# Fitting a helical minibinder to an aromatic, positively charged surface

How can a small protein cover exposed aromatic rings while also accommodating the charged groups beside them? That was the problem posed by a site on the putative thioesterase YiiD from Mucilaginibacter, where tryptophans and phenylalanines lay among arginines and lysines. Burying a ring generally pays, whereas taking water away from a charge is costly unless a polar partner replaces it.

The target sequence was: MLVSARVLKWLLRFYPPLFFQRIWTVKICHDFTGITLKISKSVFNTNYNHSIFGGTIFSAADICYPVLFHQIFSNKGYSVAVWSRSAEIHFIKKITNKVVFSVNLSAEQIQEVEVQLNQSGKFIRYYPIVICNMIGEVCADLKCEVYIRDLTFTKPDSE

The starting design was a minibinder of 64 residues that faced the site with two helices: ESLADIFLDLVIFLSFMSIMRRFTKEISKEDPELGEMLEKLLKEDSEDFMEEFEEEVEEELEEQ

The two are predicted to dock like this:
């Protein structure tokens, strides 16, 4: 469903799985080319080693690209289904305090998806997310495999 | 983004917090420890939101 960036920001803030894992949407670009999230340390998301659960870090990262792509292509007039097909995460350093991270899409990345959607009605690619702590150290490195399908695609006649 | 939009966000947040505080009071009747944990969480969120709100107002006033 296409909504404004402001409405989406509040939908994500109120969404109970994100709220109770202490994942807060800081901002979303009005054209959906970027999203910034904050993960706060809390009893609700901390393991017995006093670090944020890896599952919480994954949950925050995993929603980013699908949400942006869905809004971008819905705003362009497509009817799309977008989801994470798979993901790989490497935990490099324990996260023992809040973290803030951003995900951005370039015009080139968006154009690449659009070309493939017009040709075959689907697109699959890995996209990176790097999460650093507040002093700039890399704590998690992700590859998110995003699947995008144009729900109204009909194969063009080829000659 | 206008000052009116920023203050609309404040109204939305305060309304949400009002609902959450009532929910927390009902939980505290059956589980006081869980209720206390939820109250602490809501207080932290209010402090964080107010800091973000004040920063947004300052940024908007500087841009005009």
């Amino acid at each position: 469903m296409l909504v404004s960036a402001r409405v989406l920001k509040w939908l994500l803030r109120f969404y109970p799985p994100l709220f109770f894992q202490r994942i807060w949407t800081v901002k979303i670009c009005h054209d959906f080319t970027g999203i910034t999230l904050k993960i706060s340390k809390s009893v609700f998301n901390t393991n017995y080693n006093h670090s944020i659960f890896g599952g919480t870090i994954f949950s925050a990262a995993d929603i980013c690209y699908p949400v942006l792509f869905h809004q971008i292509f819905s705003n362009k007039g497509y009817s799309v289904a977008v989801w994470s097909r798979s993901a790989e995460i490497h935990f490099i350093k324990k996260i023992t305090n809040k973290v803030v991270f951003s995900v951005n899409l370039s015009a080139e990345q968006i154009q690449e998806v659009e070309v493939q959607l017009n040709q075959s009605g689907k697109f699959i690619r890995y996209y990176p997310i790097v999460i650093c702590n507040m002093i700039g150290e890399v704590c998690a490195d992700l590859k998110c495999e995003v699947y995008i399908r144009d729900l109204t695609f009909t194969k063009p006649d080829s000659e | 983004e206008s000052l009116a939009d920023i203050f609309l966000d404040l109204v939305i947040f305060l309304s949400f917090m009002s609902i959450m505080r009532r929910f927390t009071k009902e939980i505290s009747k059956e589980d006081p420890e869980l209720g206390e944990m939820l109250e602490k969480l809501l207080k932290e969120d209010s402090e964080d939101f107010m800091e973000e709100f004040e920063e947004e107002v300052e940024e908007e006033l500087e841009e005009q």

Each new design was made from the best one so far, called the current lead, and every change was in the binder. All structures and outcomes described here were predicted by a model, and none was checked by experiment.

## 1. F13A

Binder F13, in helix 1, rested against target W10 and W24. Cutting it back to alanine was computed to be unfavorable, and the starting design remained the current lead. No reliable binding pose emerged, probably because a methyl group could not fill the space that the phenyl ring had occupied beside the tryptophans.

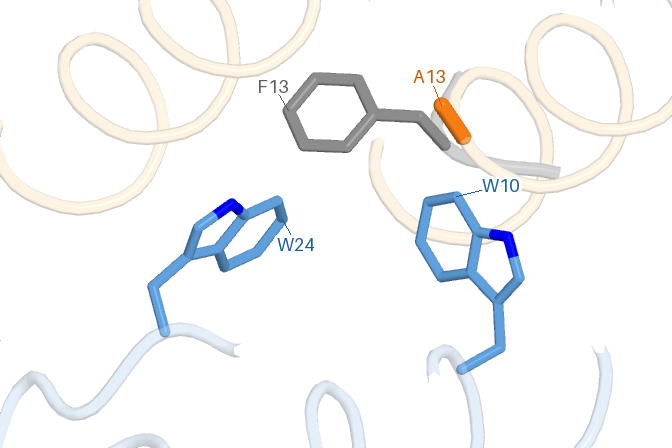
F13A is shown with the old side chain in gray, the new one in orange, and target W10 and W24 in blue. Dashes in these pictures mark polar contacts in a single prediction; the description keeps to bonds found in a majority of the models.

## 2. D5E+L42I

Binder D5, in helix 1, lay against target R6 and shared a backbone hydrogen bond with it, while binder L42, in helix 2, grazed target F19. The pair was predicted to be harmless but brought no gain and was not kept. E5 still leaned on R6, without the hydrogen bond, and I42 had no lasting contact. These conservative changes apparently disturbed little that mattered.

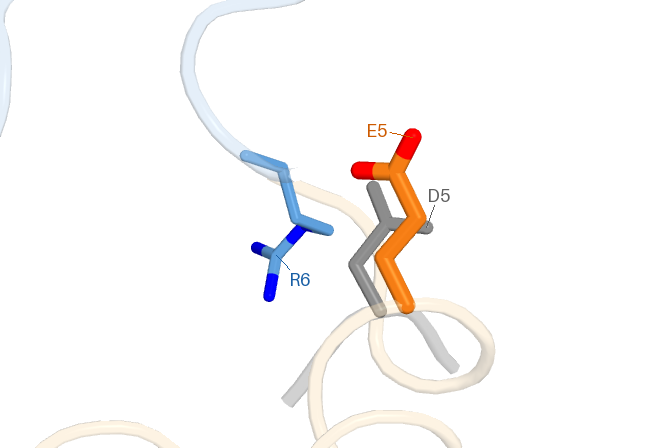
D5E is shown beside target R6.

## 3. F49Y

In helix 2, binder F49 touched target W10. Adding a hydroxyl to its ring was predicted to be helpful, and this design became the current lead. Y49 retained W10 and also reached target W24, suggesting that tyrosine covered the tryptophan patch more fully.

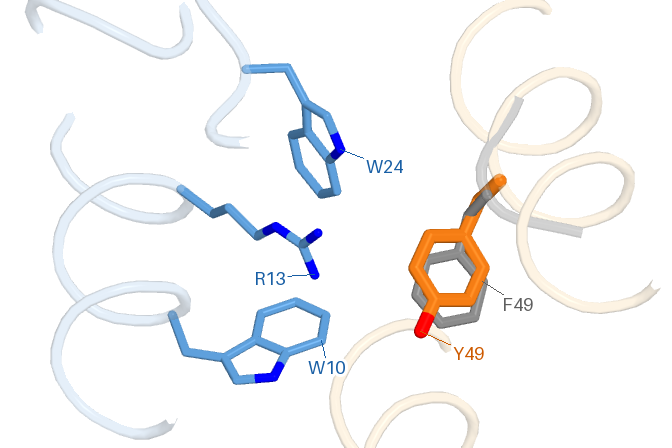
F49Y is shown with target W10, R13 and W24.

## 4. E1R+I12Q

In the current lead, the binder's terminal E1 formed a salt bridge with target K9, and I12 in helix 1 sat against target W10 and F14. The design was far inferior by the score and was dropped. It could not be placed reliably on the target. Glutamine may have brought an unsatisfied amide among the rings, and arginine may have been repelled by K9, but the effects were not separated.

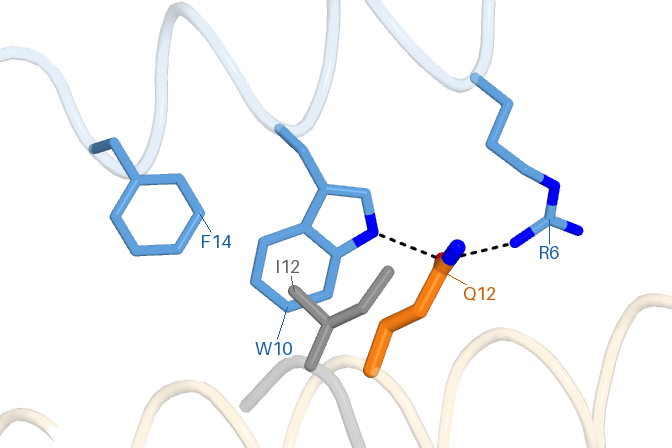
I12Q is shown near target R6, W10 and F14.

## 5. D5E+L41F

Binder D5 had a backbone hydrogen bond with target R6, and L41 in helix 2 contacted target F19, R22 and F44. By the score this design was about level with the current lead, which stayed in place. E5 kept the bond and lay against R6, while F41 added target F20 and S42 to leucine's partners. There seemed to be room for a ring, although wider contact did not yield a better design.

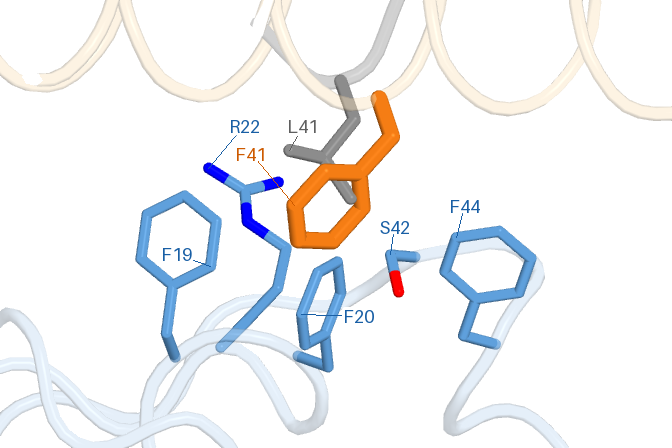
L41F is shown among target F19, F20, R22, S42 and F44.

## 6. M37F+L38R

These neighbors in helix 2 covered a target loop, M37 meeting its V43 and F44, and L38 its F44. Replacing both was computed to be strongly unfavorable, so neither change was retained. The model found no convincing pose. A charge at position 38 plausibly suited the nonpolar surface poorly, though the rigid ring at 37 could also have interfered.

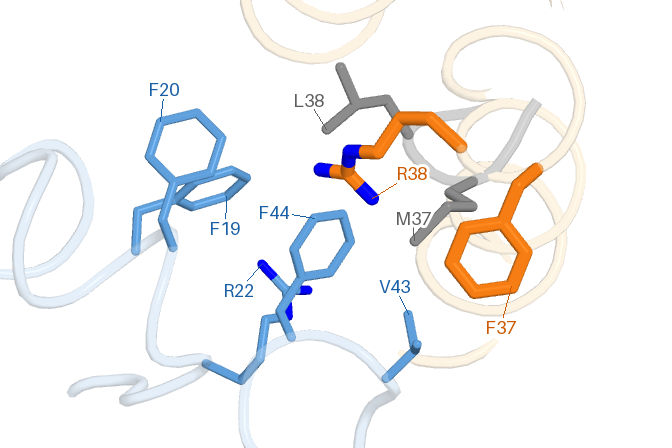
M37F+L38R is laid onto the earlier design's pose, with target F19, F20, R22, V43 and F44.

## 7. E1Q+F16Y

Binder E1 paired with target K9, and F16 in helix 1 nestled against target F14 and F19. Together the changes were predicted to be very harmful and were discarded. The binder's placement became uncertain. A hydroxyl at position 16 may have been buried without a partner, unlike the one at 49, but losing the terminal glutamate's charge could have contributed.

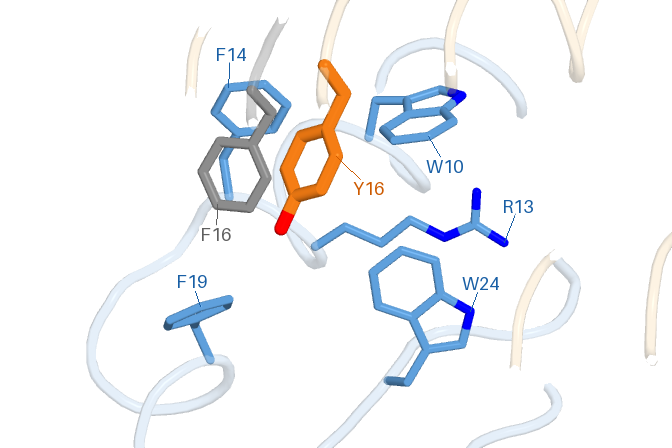
F16Y is shown with target W10, R13, F14, F19 and W24.

## 8. D9S

Binder D9, in helix 1, formed salt bridges with target R6 and K9, and both touched and hydrogen-bonded to target W10. The serine design was inferior by the score and was set aside. S9 kept only the packing against W10, and the binder shifted. Its D5 gained a hydrogen bond to target S4 and contact with target V7, and its I6 met R6. Meanwhile binder I12 left target W10 and F14, and binder F13 left W10. The carboxylate therefore appeared to hold helix 1 in register with the aromatic patch.

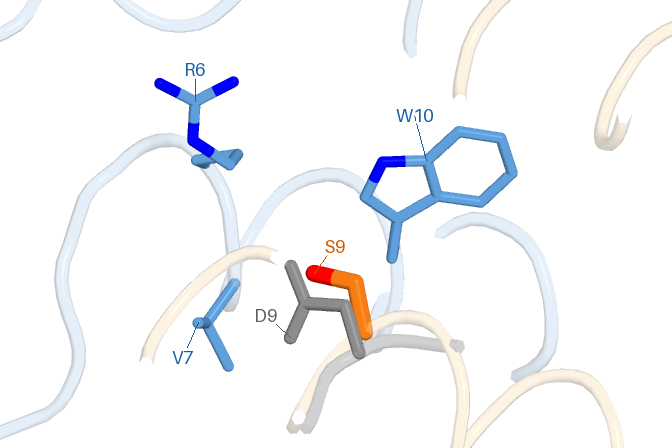
D9S is shown with the old binder laid onto the new pose, beside target R6, V7 and W10.

## 9. L34V

Binder L34, in helix 2, only brushed target F44. Valine here was computed to be unfavorable, leaving the current lead unchanged. V34 made no persistent contact, but so small a loss hardly explained the result. Valine's weaker tendency to form helices was a possible cause.

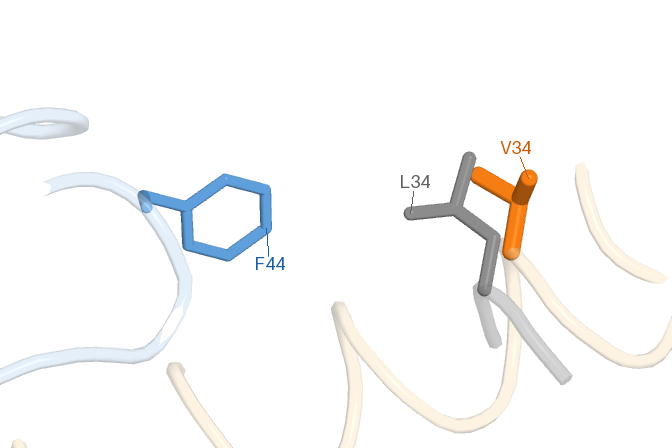
L34V is shown next to target F44.

## 10. E1D+E52L

Binder E1 formed a salt bridge with target K9, as E52 in helix 2 did with target K38. This combination was predicted to be harmful and was not carried forward. Neither D1 nor L52 engaged the target consistently. Aspartate may have been too short to reach, and leucine had no charge to offer, so either lost pairing could have mattered.

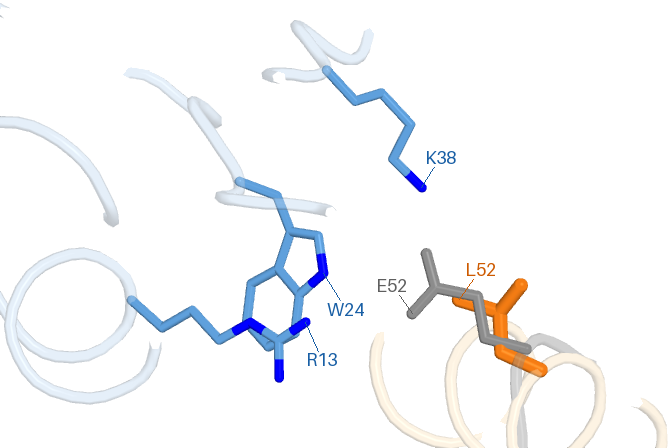
E52L is shown with target R13, W24 and K38.

## 11. D5E+M37K

Binder D5 shared its backbone hydrogen bond with target R6, and binder M37 lay over target V43 and F44. The changes were computed to be roughly neutral and were not adopted. E5 rested on R6, while K37 had no stable partner on the target. The methionine contacts thus seemed dispensable, perhaps because a flexible lysine at this edge could turn toward water.

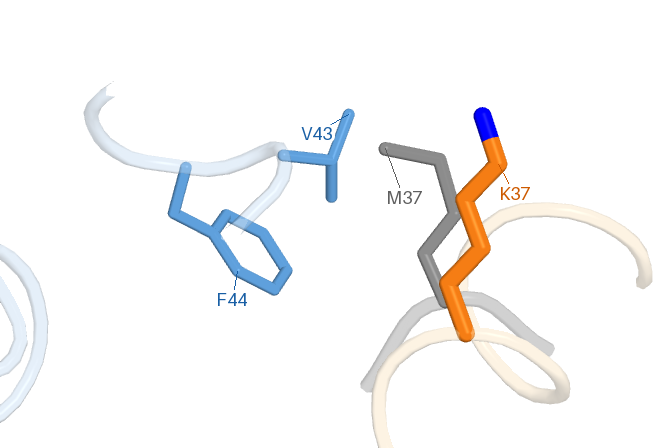
M37K is shown beside target V43 and F44.

## 12. M20Y+Y49L

Binder M20, in helix 1, touched target F20, and binder Y49 covered target W10 and W24. By the score, the resulting design was greatly inferior, and the current lead stood. No dependable pose was obtained. Leucine probably could not replace a broad ring against the tryptophans, and tyrosine may have crowded a space suited to flexible methionine. Neither change was tried alone.

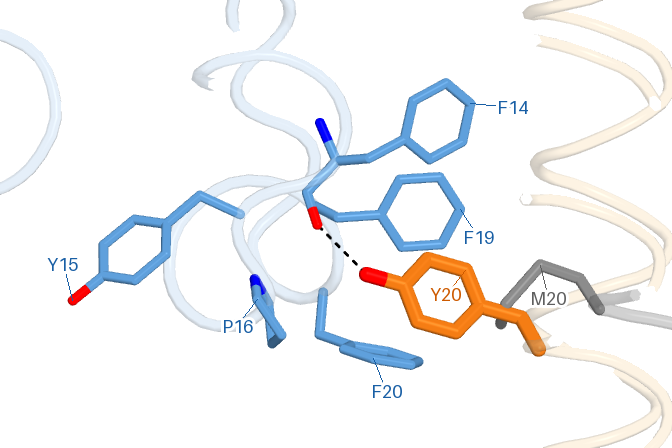
M20Y is shown among target F14, Y15, P16, F19 and F20.

## 13. D5E+D45V

Binder D5 had its backbone hydrogen bond with target R6, and D45 in helix 2 formed a salt bridge with target R22. The pair was computed to be highly favorable, and both changes joined F49Y in the current lead.

E5 made only glancing contact with R6, whereas V45 fitted against target F19 and R22. Elsewhere, binder E52 switched its salt bridge from target K38 to R13, and binder L41 lost contact with F19. A nonpolar group probably suited the space beside F19 better than a carboxylate, especially as binder E44 and D48 supplied R22 with charged partners in this design. Since D5E had appeared in neutral designs, D45V was the likelier source of the gain, although no design isolated it.

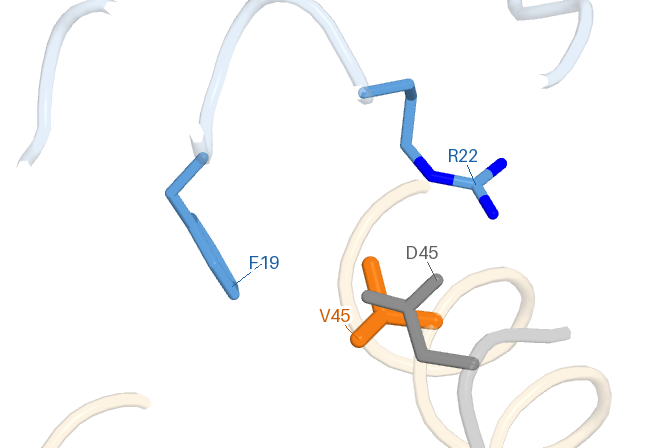
D45V is shown with target F19 and R22.

## 14. D9M+E52I

Binder D9 bridged to target R6 and K9 and hydrogen-bonded to target W10. Binder E52 now had a similar arrangement, pairing with target R13 and hydrogen-bonding to target W24. Making both nonpolar was predicted to be severely harmful, and the design was dropped. It had no well-defined pose, plausibly because neither replacement could satisfy a positive charge or replace a carboxylate's hydrogen bond.

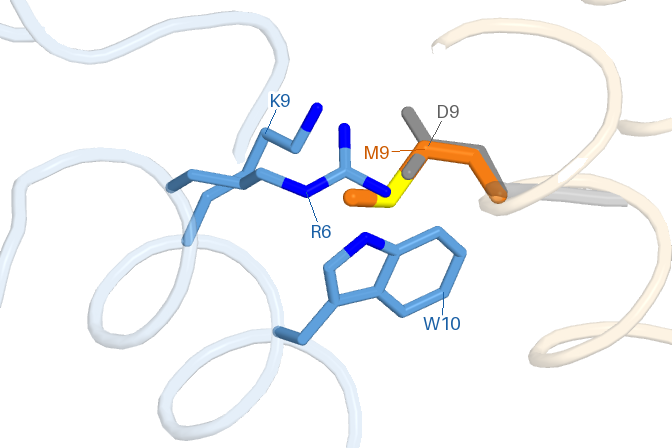
D9M is laid onto the earlier design's pose, near target R6, K9 and W10.

## 15. D9V+L41M

Binder D9 engaged target R6, K9 and W10, while binder L41 lay against target F20, R22 and F44. This design was much inferior by the score and did not replace the current lead. Its position on the target was unresolved. Losing the carboxylate was the stronger suspect, since D9S alone had been unfavorable and position 41 had accepted phenylalanine, but a cost from methionine could not be excluded.

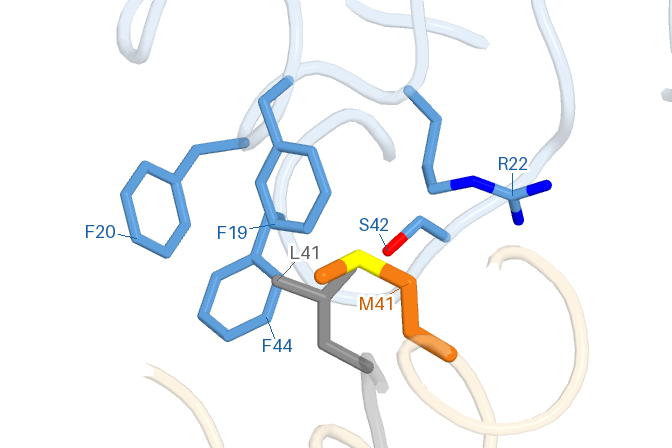
L41M is shown among target F19, F20, R22, S42 and F44.

## 16. D9Y+D48L

Binder D9 again started in contact with target R6, K9 and W10. In helix 2, D48 formed a salt bridge with target R22 and a hydrogen bond with target S40. Exchanging both was computed to be very unfavorable, and neither change was kept. No trustworthy complex was modelled. Removing these acids probably left basic target residues short of partners along both helices, with the share of each change unknown.

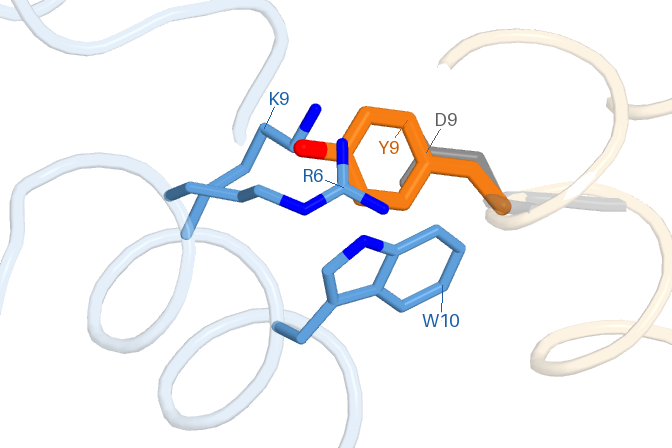
D9Y is laid onto the earlier design's pose, beside target R6, K9 and W10.

## What the predictions favored

The best design overall was design 13, which carried D5E+D45V+F49Y. It was far superior to the start by the score, and its interface was predicted with confidence.

Its sequence was: ESLAEIFLDLVIFLSFMSIMRRFTKEISKEDPELGEMLEKLLKEVSEDYMEEFEEEVEEELEEQ

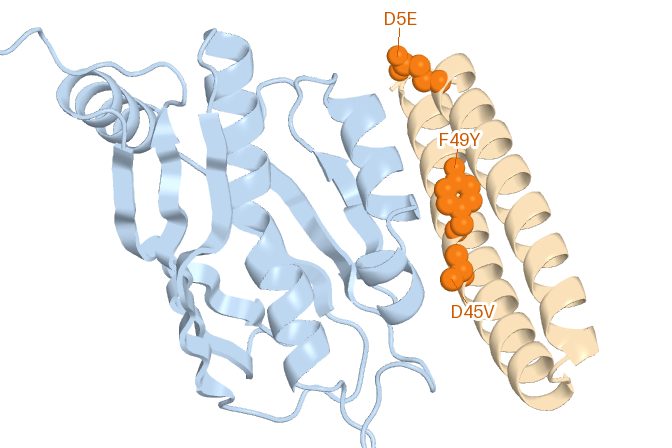
The whole final complex is shown with the target in pale blue, the binder in pale orange, and side chains that differ from the start as orange spheres.

The predictions favored a nonpolar center spanning both helices. Binder F13 and Y49 laid aromatic rings against target W10 and W24, and single changes supported both choices. Binder I12, F16, M20, L41 and V45 extended the cover over the target's phenylalanines, though the evidence for them came from paired changes. At position 45, a small hydrophobic side chain appeared preferable even to a salt-bridging acid.

Around that center, the predictions favored carboxylates facing the target's positive charges. Binder D9, beside target R6, K9 and W10, was the clearest case, with less direct support for binder D48 and E52. Binder positions 5, 37, 41 and 42 allowed some variation. The changes to avoid were removing the acid at 9, shrinking the ring at 13 and putting valine at 34, and probably also placing polar or charged groups at 12, 16 or 38, where the target offered mainly aromatic surface.